User: What surface does this minibinder cover on its target, a methyl-accepting chemotaxis protein from Pseudomonas?

Target: MGATGLGSDDYLIPQQLLQRISEVTSTLCIQDSHFPKVSSESLANAVGNADAAARDGLAAVQIAASAISQLAAHIDQTMTDVAGLAVSSEKIGGVLEVIRSIAEQTNLLALNAAIEAARAGESGRGFAVVADEVRHLAKRTRDSVSEIRLVVEKLQNGTRTVVEAMEHSHTQAAGSVEQVKLTSEALDRINAAVEVITEMNLQIASAAEEQSAVSEEVSQTVMAIRDVTKELADHSEHSARISADLNKLANEQQQLMTGFKA

Starting binder: SLPEDMKERYEMMRDRHIRNVEAAQELLDELEAMPPSEHINRLIDNFEPVISKLKHLIDLDERSISLLEQIMEIMS

Structure prediction before any mutation:
Amino acid sequence: MGATGLGSDDYLIPQQLLQRISEVTSTLCIQDSHFPKVSSESLANAVGNADAAARDGLAAVQIAASAISQLAAHIDQTMTDVAGLAVSSEKIGGVLEVIRSIAEQTNLLALNAAIEAARAGESGRGFAVVADEVRHLAKRTRDSVSEIRLVVEKLQNGTRTVVEAMEHSHTQAAGSVEQVKLTSEALDRINAAVEVITEMNLQIASAAEEQSAVSEEVSQTVMAIRDVTKELADHSEHSARISADLNKLANEQQQLMTGFKA
Amino acid sequence: SLPEDMKERYEMMRDRHIRNVEAAQELLDELEAMPPSEHINRLIDNFEPVISKLKHLIDLDERSISLLEQIMEIMS
């Protein structure tokens, strides 16, 4: 009995080990099979949303670039129009100078006429009145030209201010184009990173599928080992019963032999 | 908010795979450290497929850990 070395302790260790293998394998199979698949689907949706957001951002950036180009064209057109206003203002200044000269010449002619009317005495009285009136009209003309010149100077200053504002706006537009370019490049890098992450997620999902298949194979192998272990335990129990029966027969033979001696 | 939430999810996945490797490696170490005996020797041929499959599961978990760490590096 004790010399066999096949007591219950010999089979207990494999049974406890099989229980541990089954517990660990079941935990690994359930958690590995379900958790990576669910997490991969959730992450695939999030990555898809990031890809869509990056594509929408790129489209918005391209619209912004087009708007800035259009703004730059409008600035150029405004500068051309204002340059035309500056030329027109200069031409008006030239006409005002001619009118000023005419008024001055008229004033001098009227002065000469007034002098001659004074020299003619009583006979020149009517001419003197007309000469003074013409002189007065020439002075009023000169004053009016001076007032218009101030308005033209204000117009010229206003056109200069607009040109300076347009040059500043053109510089800002150029800076905005550069910022749009940098933004587009950043969105391209995001798109590239999303593609790499998408491929890695597919590899993780593939590994999860293979883990599920391997875990099922382990479960089947554990069941086969359990069946062999049960057969060994049953064989050990049967062997113990045979040994006990043999001892009982040996004792019965000894008792019979003792009865002959008697 | 979304990039941070995604990074936490990838960290959780990596940490779970690390725990799986630790559990499987501990069992593998116990199986490989068993002293030889006549009964264990007769069962060793039946355990060899389990040992091989555990090593394969560990390899798959380690590959997933590497990929998850690369993803988190790209996101940082």

Advisor: The two helices of the 76-residue binder lie along a long, mostly helical surface, where hydrophobic side chains are interspersed with polar and charged ones. Every structure and binding outcome here comes from computation, and none is measured.

User: Binder Pro3, early in the first helix, has no stable contact with the target. Is p.Pro3Val predicted to be affinity-enhancing, affinity-reducing or neutral?

Advisor: Neutral, so the starting sequence remains the working design. Valine finds no lasting partner either, which probably explains the result. Elsewhere, binder Arg63 loses its hydrogen bond to target Gln203.

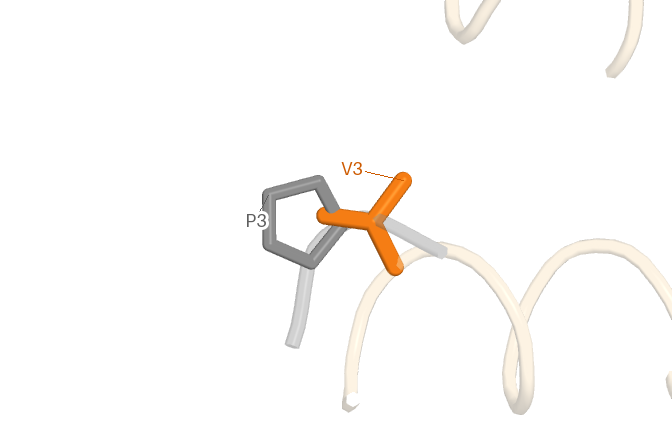
Binder mutation p.Pro3Val, old side chain gray and new orange, with no target residue (blue in other close-ups) near enough to draw. These views use one predicted model apiece and draw its polar contacts as dashes; only those that persist from model to model count as bonds in the text.

User: Binder Met75, at the end of the second helix, grazes target Ile197. True or false: p.Met75Val boosts predicted affinity.

Advisor: False; predicted affinity stays level. The shorter, branched valine also just reaches Ile197, so little seems to depend on this marginal contact.

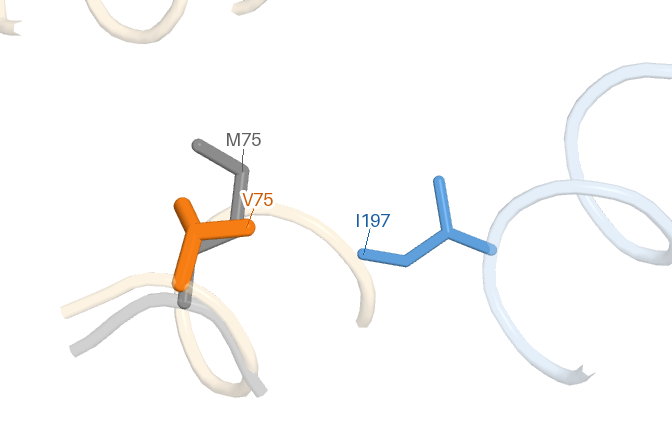
Binder mutation p.Met75Val beside target Ile197.

User: Binder Ala23, in the first helix, brushes target Val24. What consequence does p.Ala23Val have for modelled binding?

Advisor: Essentially none. Valine sits more fully against Val24, while binder His56 loses contact with target Val214. The extra hydrophobic bulk appears to fit without adding an advantage.

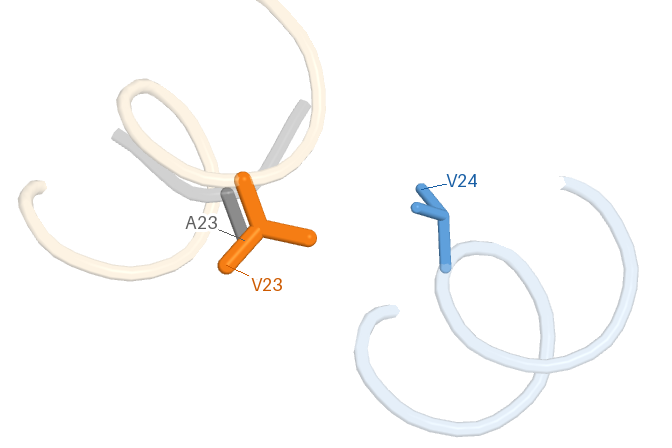
Binder mutation p.Ala23Val next to target Val24.

User: Binder Arg63, in the second helix, hydrogen-bonds to target Gln203. How would you classify the predicted effect of p.Arg63Asn?

Advisor: As neutral. The shorter asparagine has no lasting target contact, and binder His56 and Leu67 part from target Val214 and Gln203, respectively. The hydrogen bond seems dispensable, perhaps because water can satisfy the same polar groups.

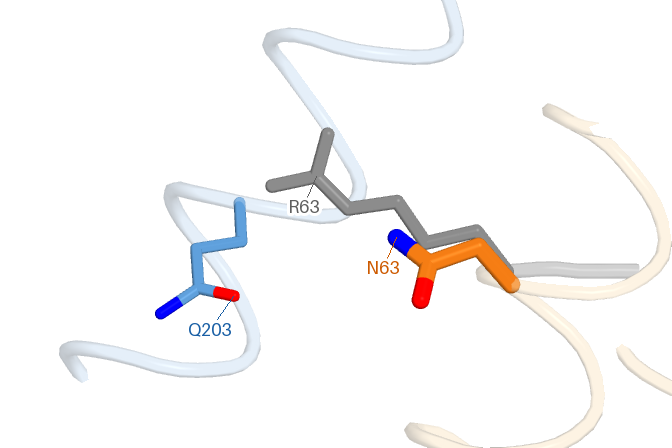
Binder mutation p.Arg63Asn with target Gln203.

User: Binder Ser64, in the second helix, lightly touches target Ile204 and Ala207. True or false: p.Ser64Phe is expected to raise affinity.

Advisor: False; predicted affinity goes down. This design cannot be placed reliably on the target, so its contacts are unknown. A plausible reason is that the helices approach closely here, leaving room for serine but too little for an aromatic ring. The working design keeps serine.

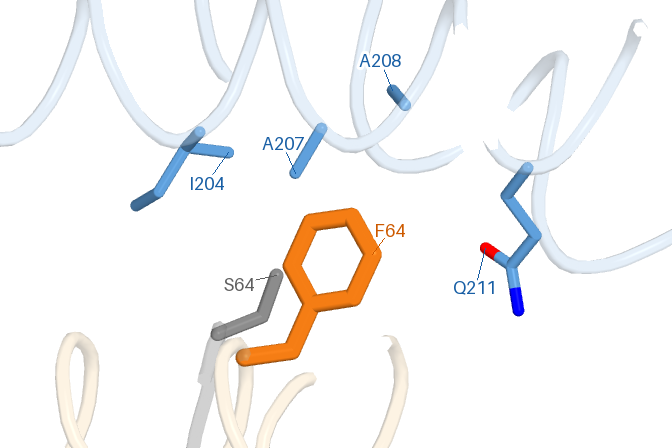
Binder mutation p.Ser64Phe among target Ile204, Ala207, Ala208 and Gln211.

User: One helical turn earlier, binder Leu60 rests against target Ala207, Glu210 and Gln211. What does p.Leu60Glu do to predicted binding?

Advisor: It becomes far weaker in the prediction, with no dependable bound arrangement, so leucine stays. Leucine can cover an alanine and the nonpolar stems of polar side chains. Glutamate would probably put a partly buried negative charge there, next to the target's already negative Glu210.

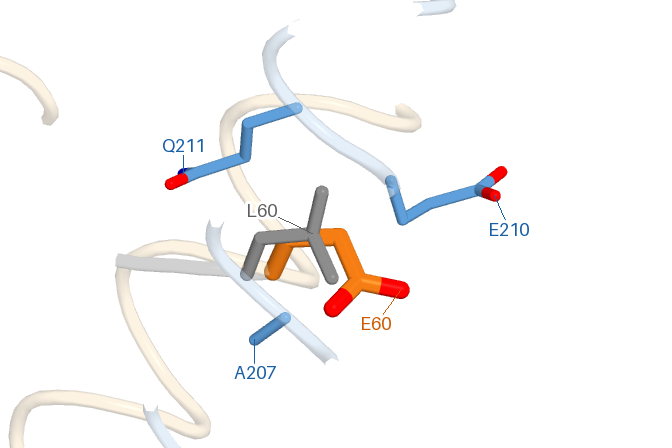
Binder mutation p.Leu60Glu with target Ala207, Glu210 and Gln211.

User: Binder Arg9, in the first helix, hydrogen-bonds to target Ser42 and leans on target Leu43. Is p.Arg9Gly computed to enhance affinity, reduce it or leave it alone?

Advisor: It enhances predicted affinity, and the mutation joins the working design. Glycine only skims target Val38 and Leu43, so the contacts do not explain the gain. Removing a long, charged side chain may let this end settle more comfortably, although glycine usually costs a helix some stability.

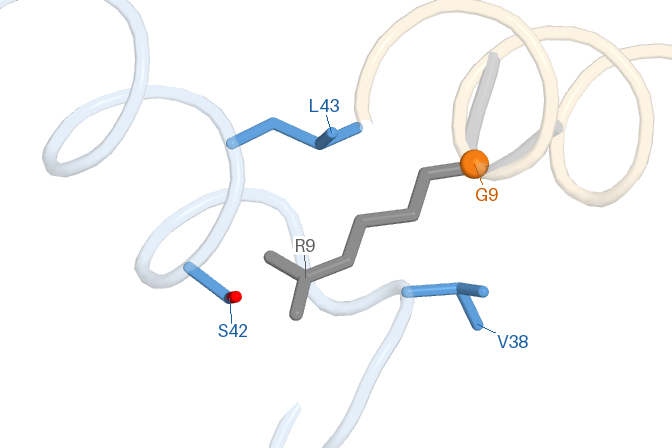
Binder mutation p.Arg9Gly near target Val38, Ser42 and Leu43.

User: Binder Pro49, within the second helix, makes no consistent target contact. True or false: adding p.Pro49Phe boosts modelled affinity.

Advisor: True, modelled affinity goes up by a large margin. The working design now carries Gly9 and Phe49. The ring lies against target Glu217 and Thr221, and the binder shifts. Binder Leu2 gains contact with target Ser42 and Leu43, and binder Met6 moves from target Ala46 to Ser39. Binder Tyr10 gives up its contact with target Leu43 and its hydrogen bond to target Asn201.

The ring probably helps by covering unused surface. Replacing proline, which lacks the backbone hydrogen needed for regular helical bonding, may also relax the helix. This mutation cannot separate the two effects.

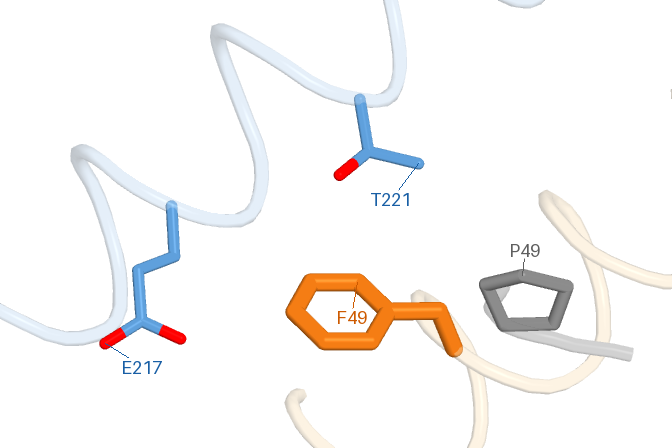
Binder mutation p.Pro49Phe with target Glu217 and Thr221.

User: Binder Met34, in the connecting loop, now has only glancing contact with target Ile13, Pro14 and Leu17. What consequence is expected from p.Met34Gln?

Advisor: Predicted binding is about unchanged, and methionine stays. Glutamine settles against Leu17, while binder Leu54 loses contact with target Leu28. This loop position seems to accept a polar side chain of similar length.

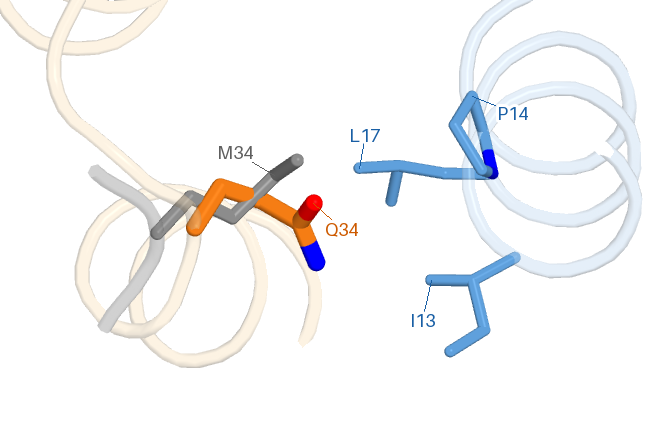
Binder mutation p.Met34Gln beside target Ile13, Pro14 and Leu17.

User: Binder Met13, in the first helix, nestles against target Phe35 and Pro36. Classify p.Met13Asn by its predicted effect on affinity.

Advisor: Neutral, and it is not carried forward. The smaller, polar asparagine retains just a faint contact with Phe35, suggesting that methionine's packing here contributes little overall.

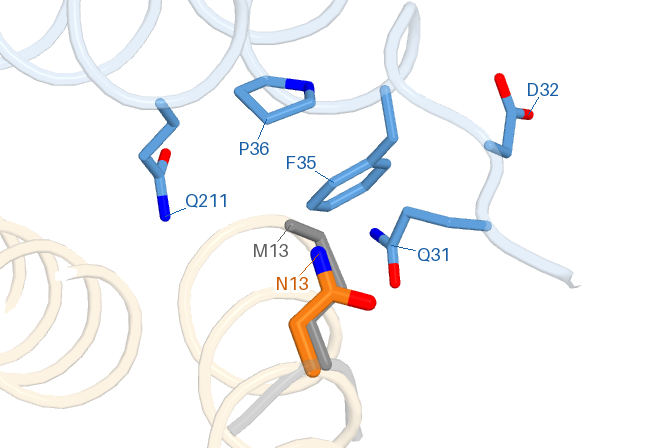
Binder mutation p.Met13Asn with target Gln31, Asp32, Phe35, Pro36 and Gln211.

User: Binder Glu38, at the start of the second helix, only just reaches target Asp9. True or false: p.Glu38Asp increases computed affinity.

Advisor: False; computed affinity stays level. Aspartate keeps the negative charge on a shorter side chain and has no persistent target contact. There is probably little to lose at this position.

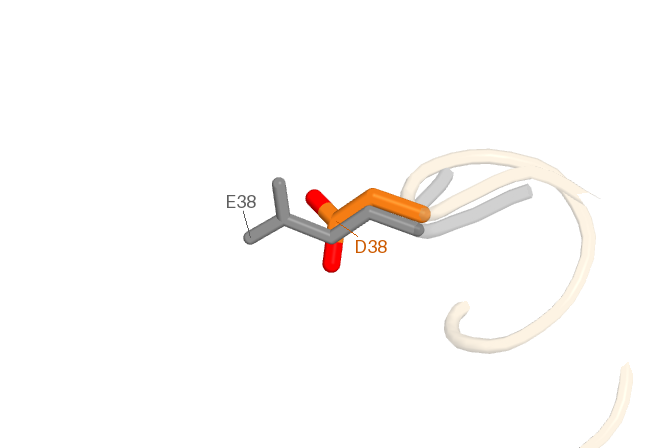
Binder mutation p.Glu38Asp, with no target residue close enough to draw.

User: Binder Ser37, in the loop, also grazes target Asp9. How does p.Ser37Tyr affect modelled binding?

Advisor: Modelled binding becomes much weaker, and the working design retains serine. No trustworthy placement emerges, so the cause is uncertain. Tyrosine may crowd the nearby target loop. Serine just before a helix also often caps it by hydrogen-bonding to the backbone, and that support could be lost.

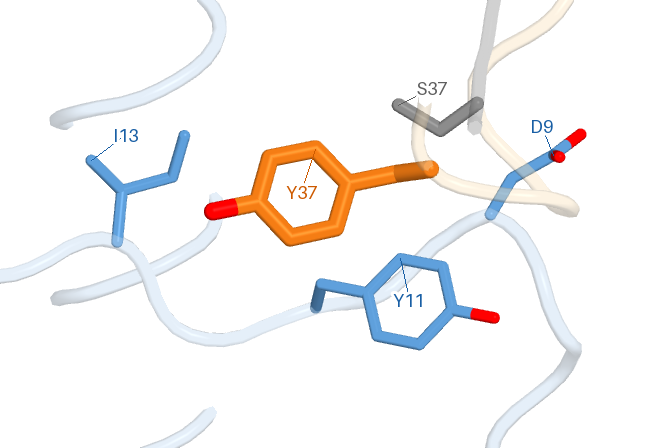
Binder mutation p.Ser37Tyr, overlaid on the working design's pose, with target Asp9, Tyr11 and Ile13.

User: Back at binder Met13, which lies against target Phe35 and Pro36, is p.Met13Phe predicted to be enhancing, reducing or neutral?

Advisor: Neutral, so methionine remains. Phenylalanine keeps those partners and also reaches target Asp32. Since both a small polar residue and a large aromatic one fare about like methionine, the position appears permissive.

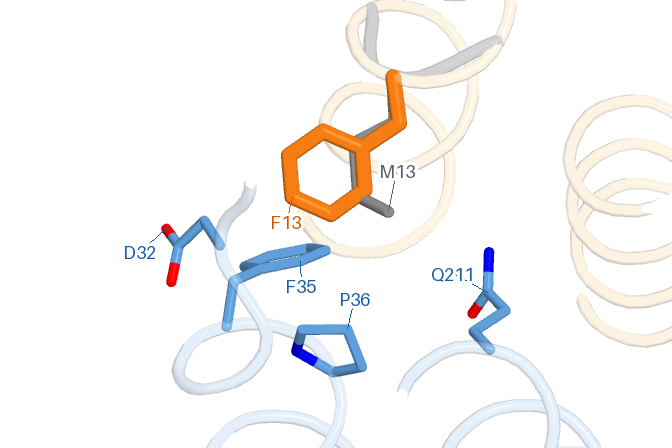
Binder mutation p.Met13Phe with target Asp32, Phe35, Pro36 and Gln211.

User: Binder Phe49 sits against target Glu217 and Thr221. True or false: p.Phe49Tyr boosts predicted affinity.

Advisor: False; predicted affinity holds steady, and phenylalanine stays. Tyrosine maintains the contact with Thr221 and hydrogen-bonds to Glu217, which may merely repay the cost of taking those polar groups from water. Both residues offer a ring and a regular helical backbone, probably the features that matter.

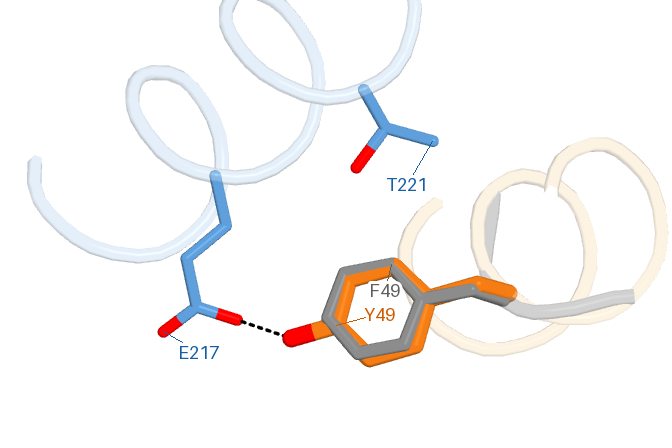
Binder mutation p.Phe49Tyr beside target Glu217 and Thr221.

User: Binder His39, early in the second helix, contacts target Val228, Glu231 and Leu232, with a hydrogen bond to Glu231. What follows for computed binding from p.His39Thr?

Advisor: No appreciable change, so histidine stays. Threonine keeps only Leu232, while binder Arg42 and Leu54 lose contact with target Val228 and Leu28, respectively. The contacts do not explain this tolerance, though the rest of the long interface may compensate.

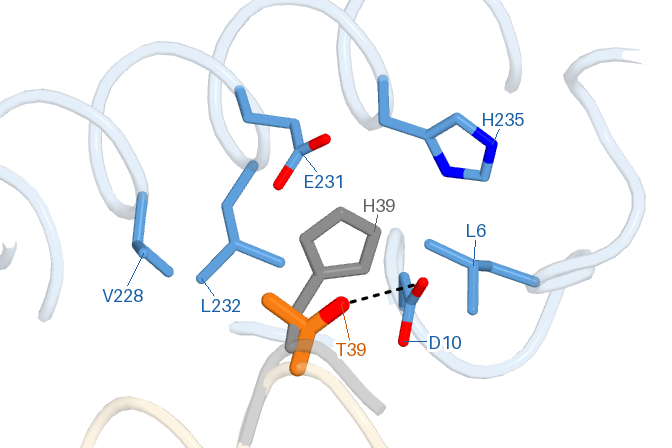
Binder mutation p.His39Thr with target residues including Val228, Glu231, Leu232 and His235.

User: Binder Leu57, midway along the second helix, meets target Gln211 and Val214. How does p.Leu57Met classify for predicted affinity?

Advisor: As neutral, leaving the working design as it is. Methionine contacts Val214 but not Gln211, and binder Leu54 and His56 separate from target Leu28 and Val214, respectively. Another hydrophobic side chain of similar size seems to be an adequate substitute.

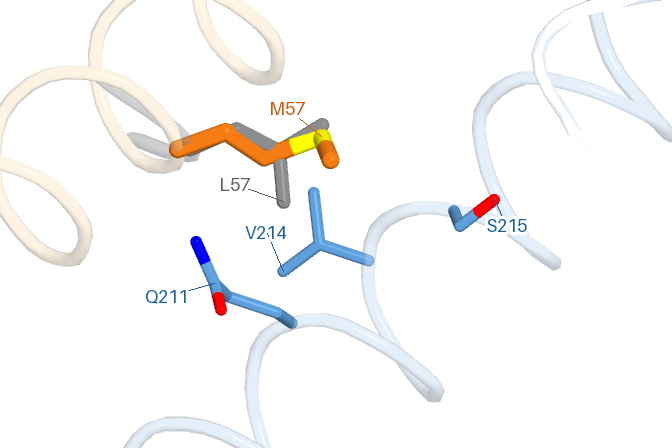
Binder mutation p.Leu57Met near target Gln211, Val214 and Ser215.

User: Which design comes out best overall?

Advisor: The working design with p.Arg9Gly and p.Pro49Phe. It is predicted to bind far better than the starting sequence, and its interface is modelled with confidence.

Its sequence: SLPEDMKEGYEMMRDRHIRNVEAAQELLDELEAMPPSEHINRLIDNFEFVISKLKHLIDLDERSISLLEQIMEIMS

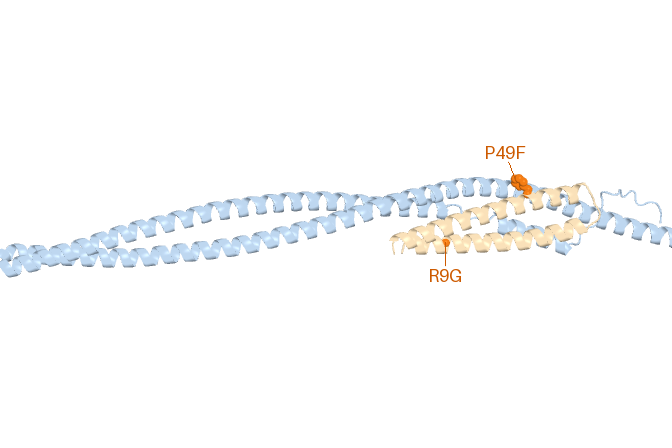
The whole complex, with the target pale blue, the binder pale orange and the changed binder residues, Gly9 and Phe49, as orange spheres.

User: What does this target want from a binder?

Advisor: The predictions favor a long hydrophobic stripe with polar partners along its edges. On the binder's second helix, Leu43, Phe47 and Val50 cover target Ile21, Leu28, Thr221, Ile225 and Val228. Binder Leu57 and Leu60 cover the target from Ala207 to Val214, and binder Leu67, Ile71 and Ile74 cover it from Ala193 to Ile204. The first helix adds binder Leu27 against target Ile21 and Val24, and binder Leu2 and Met6 against target Leu43. Salt bridges join binder Glu30, Arg42 and Lys53 to target Arg20, Glu231 and Glu217, respectively. Most of these positions are not varied here, so their importance is inferred from the structure.

The clearest predicted preferences in the binder are an aromatic residue over proline at 49, glycine over arginine at 9, and hydrophobic leucine over glutamate at 60. Added contacts at binder positions 13 and 23 bring no evident gain. The predictions favor keeping the small serines at 37 and 64, avoiding bulky rings there, and keeping negative charge away from position 60.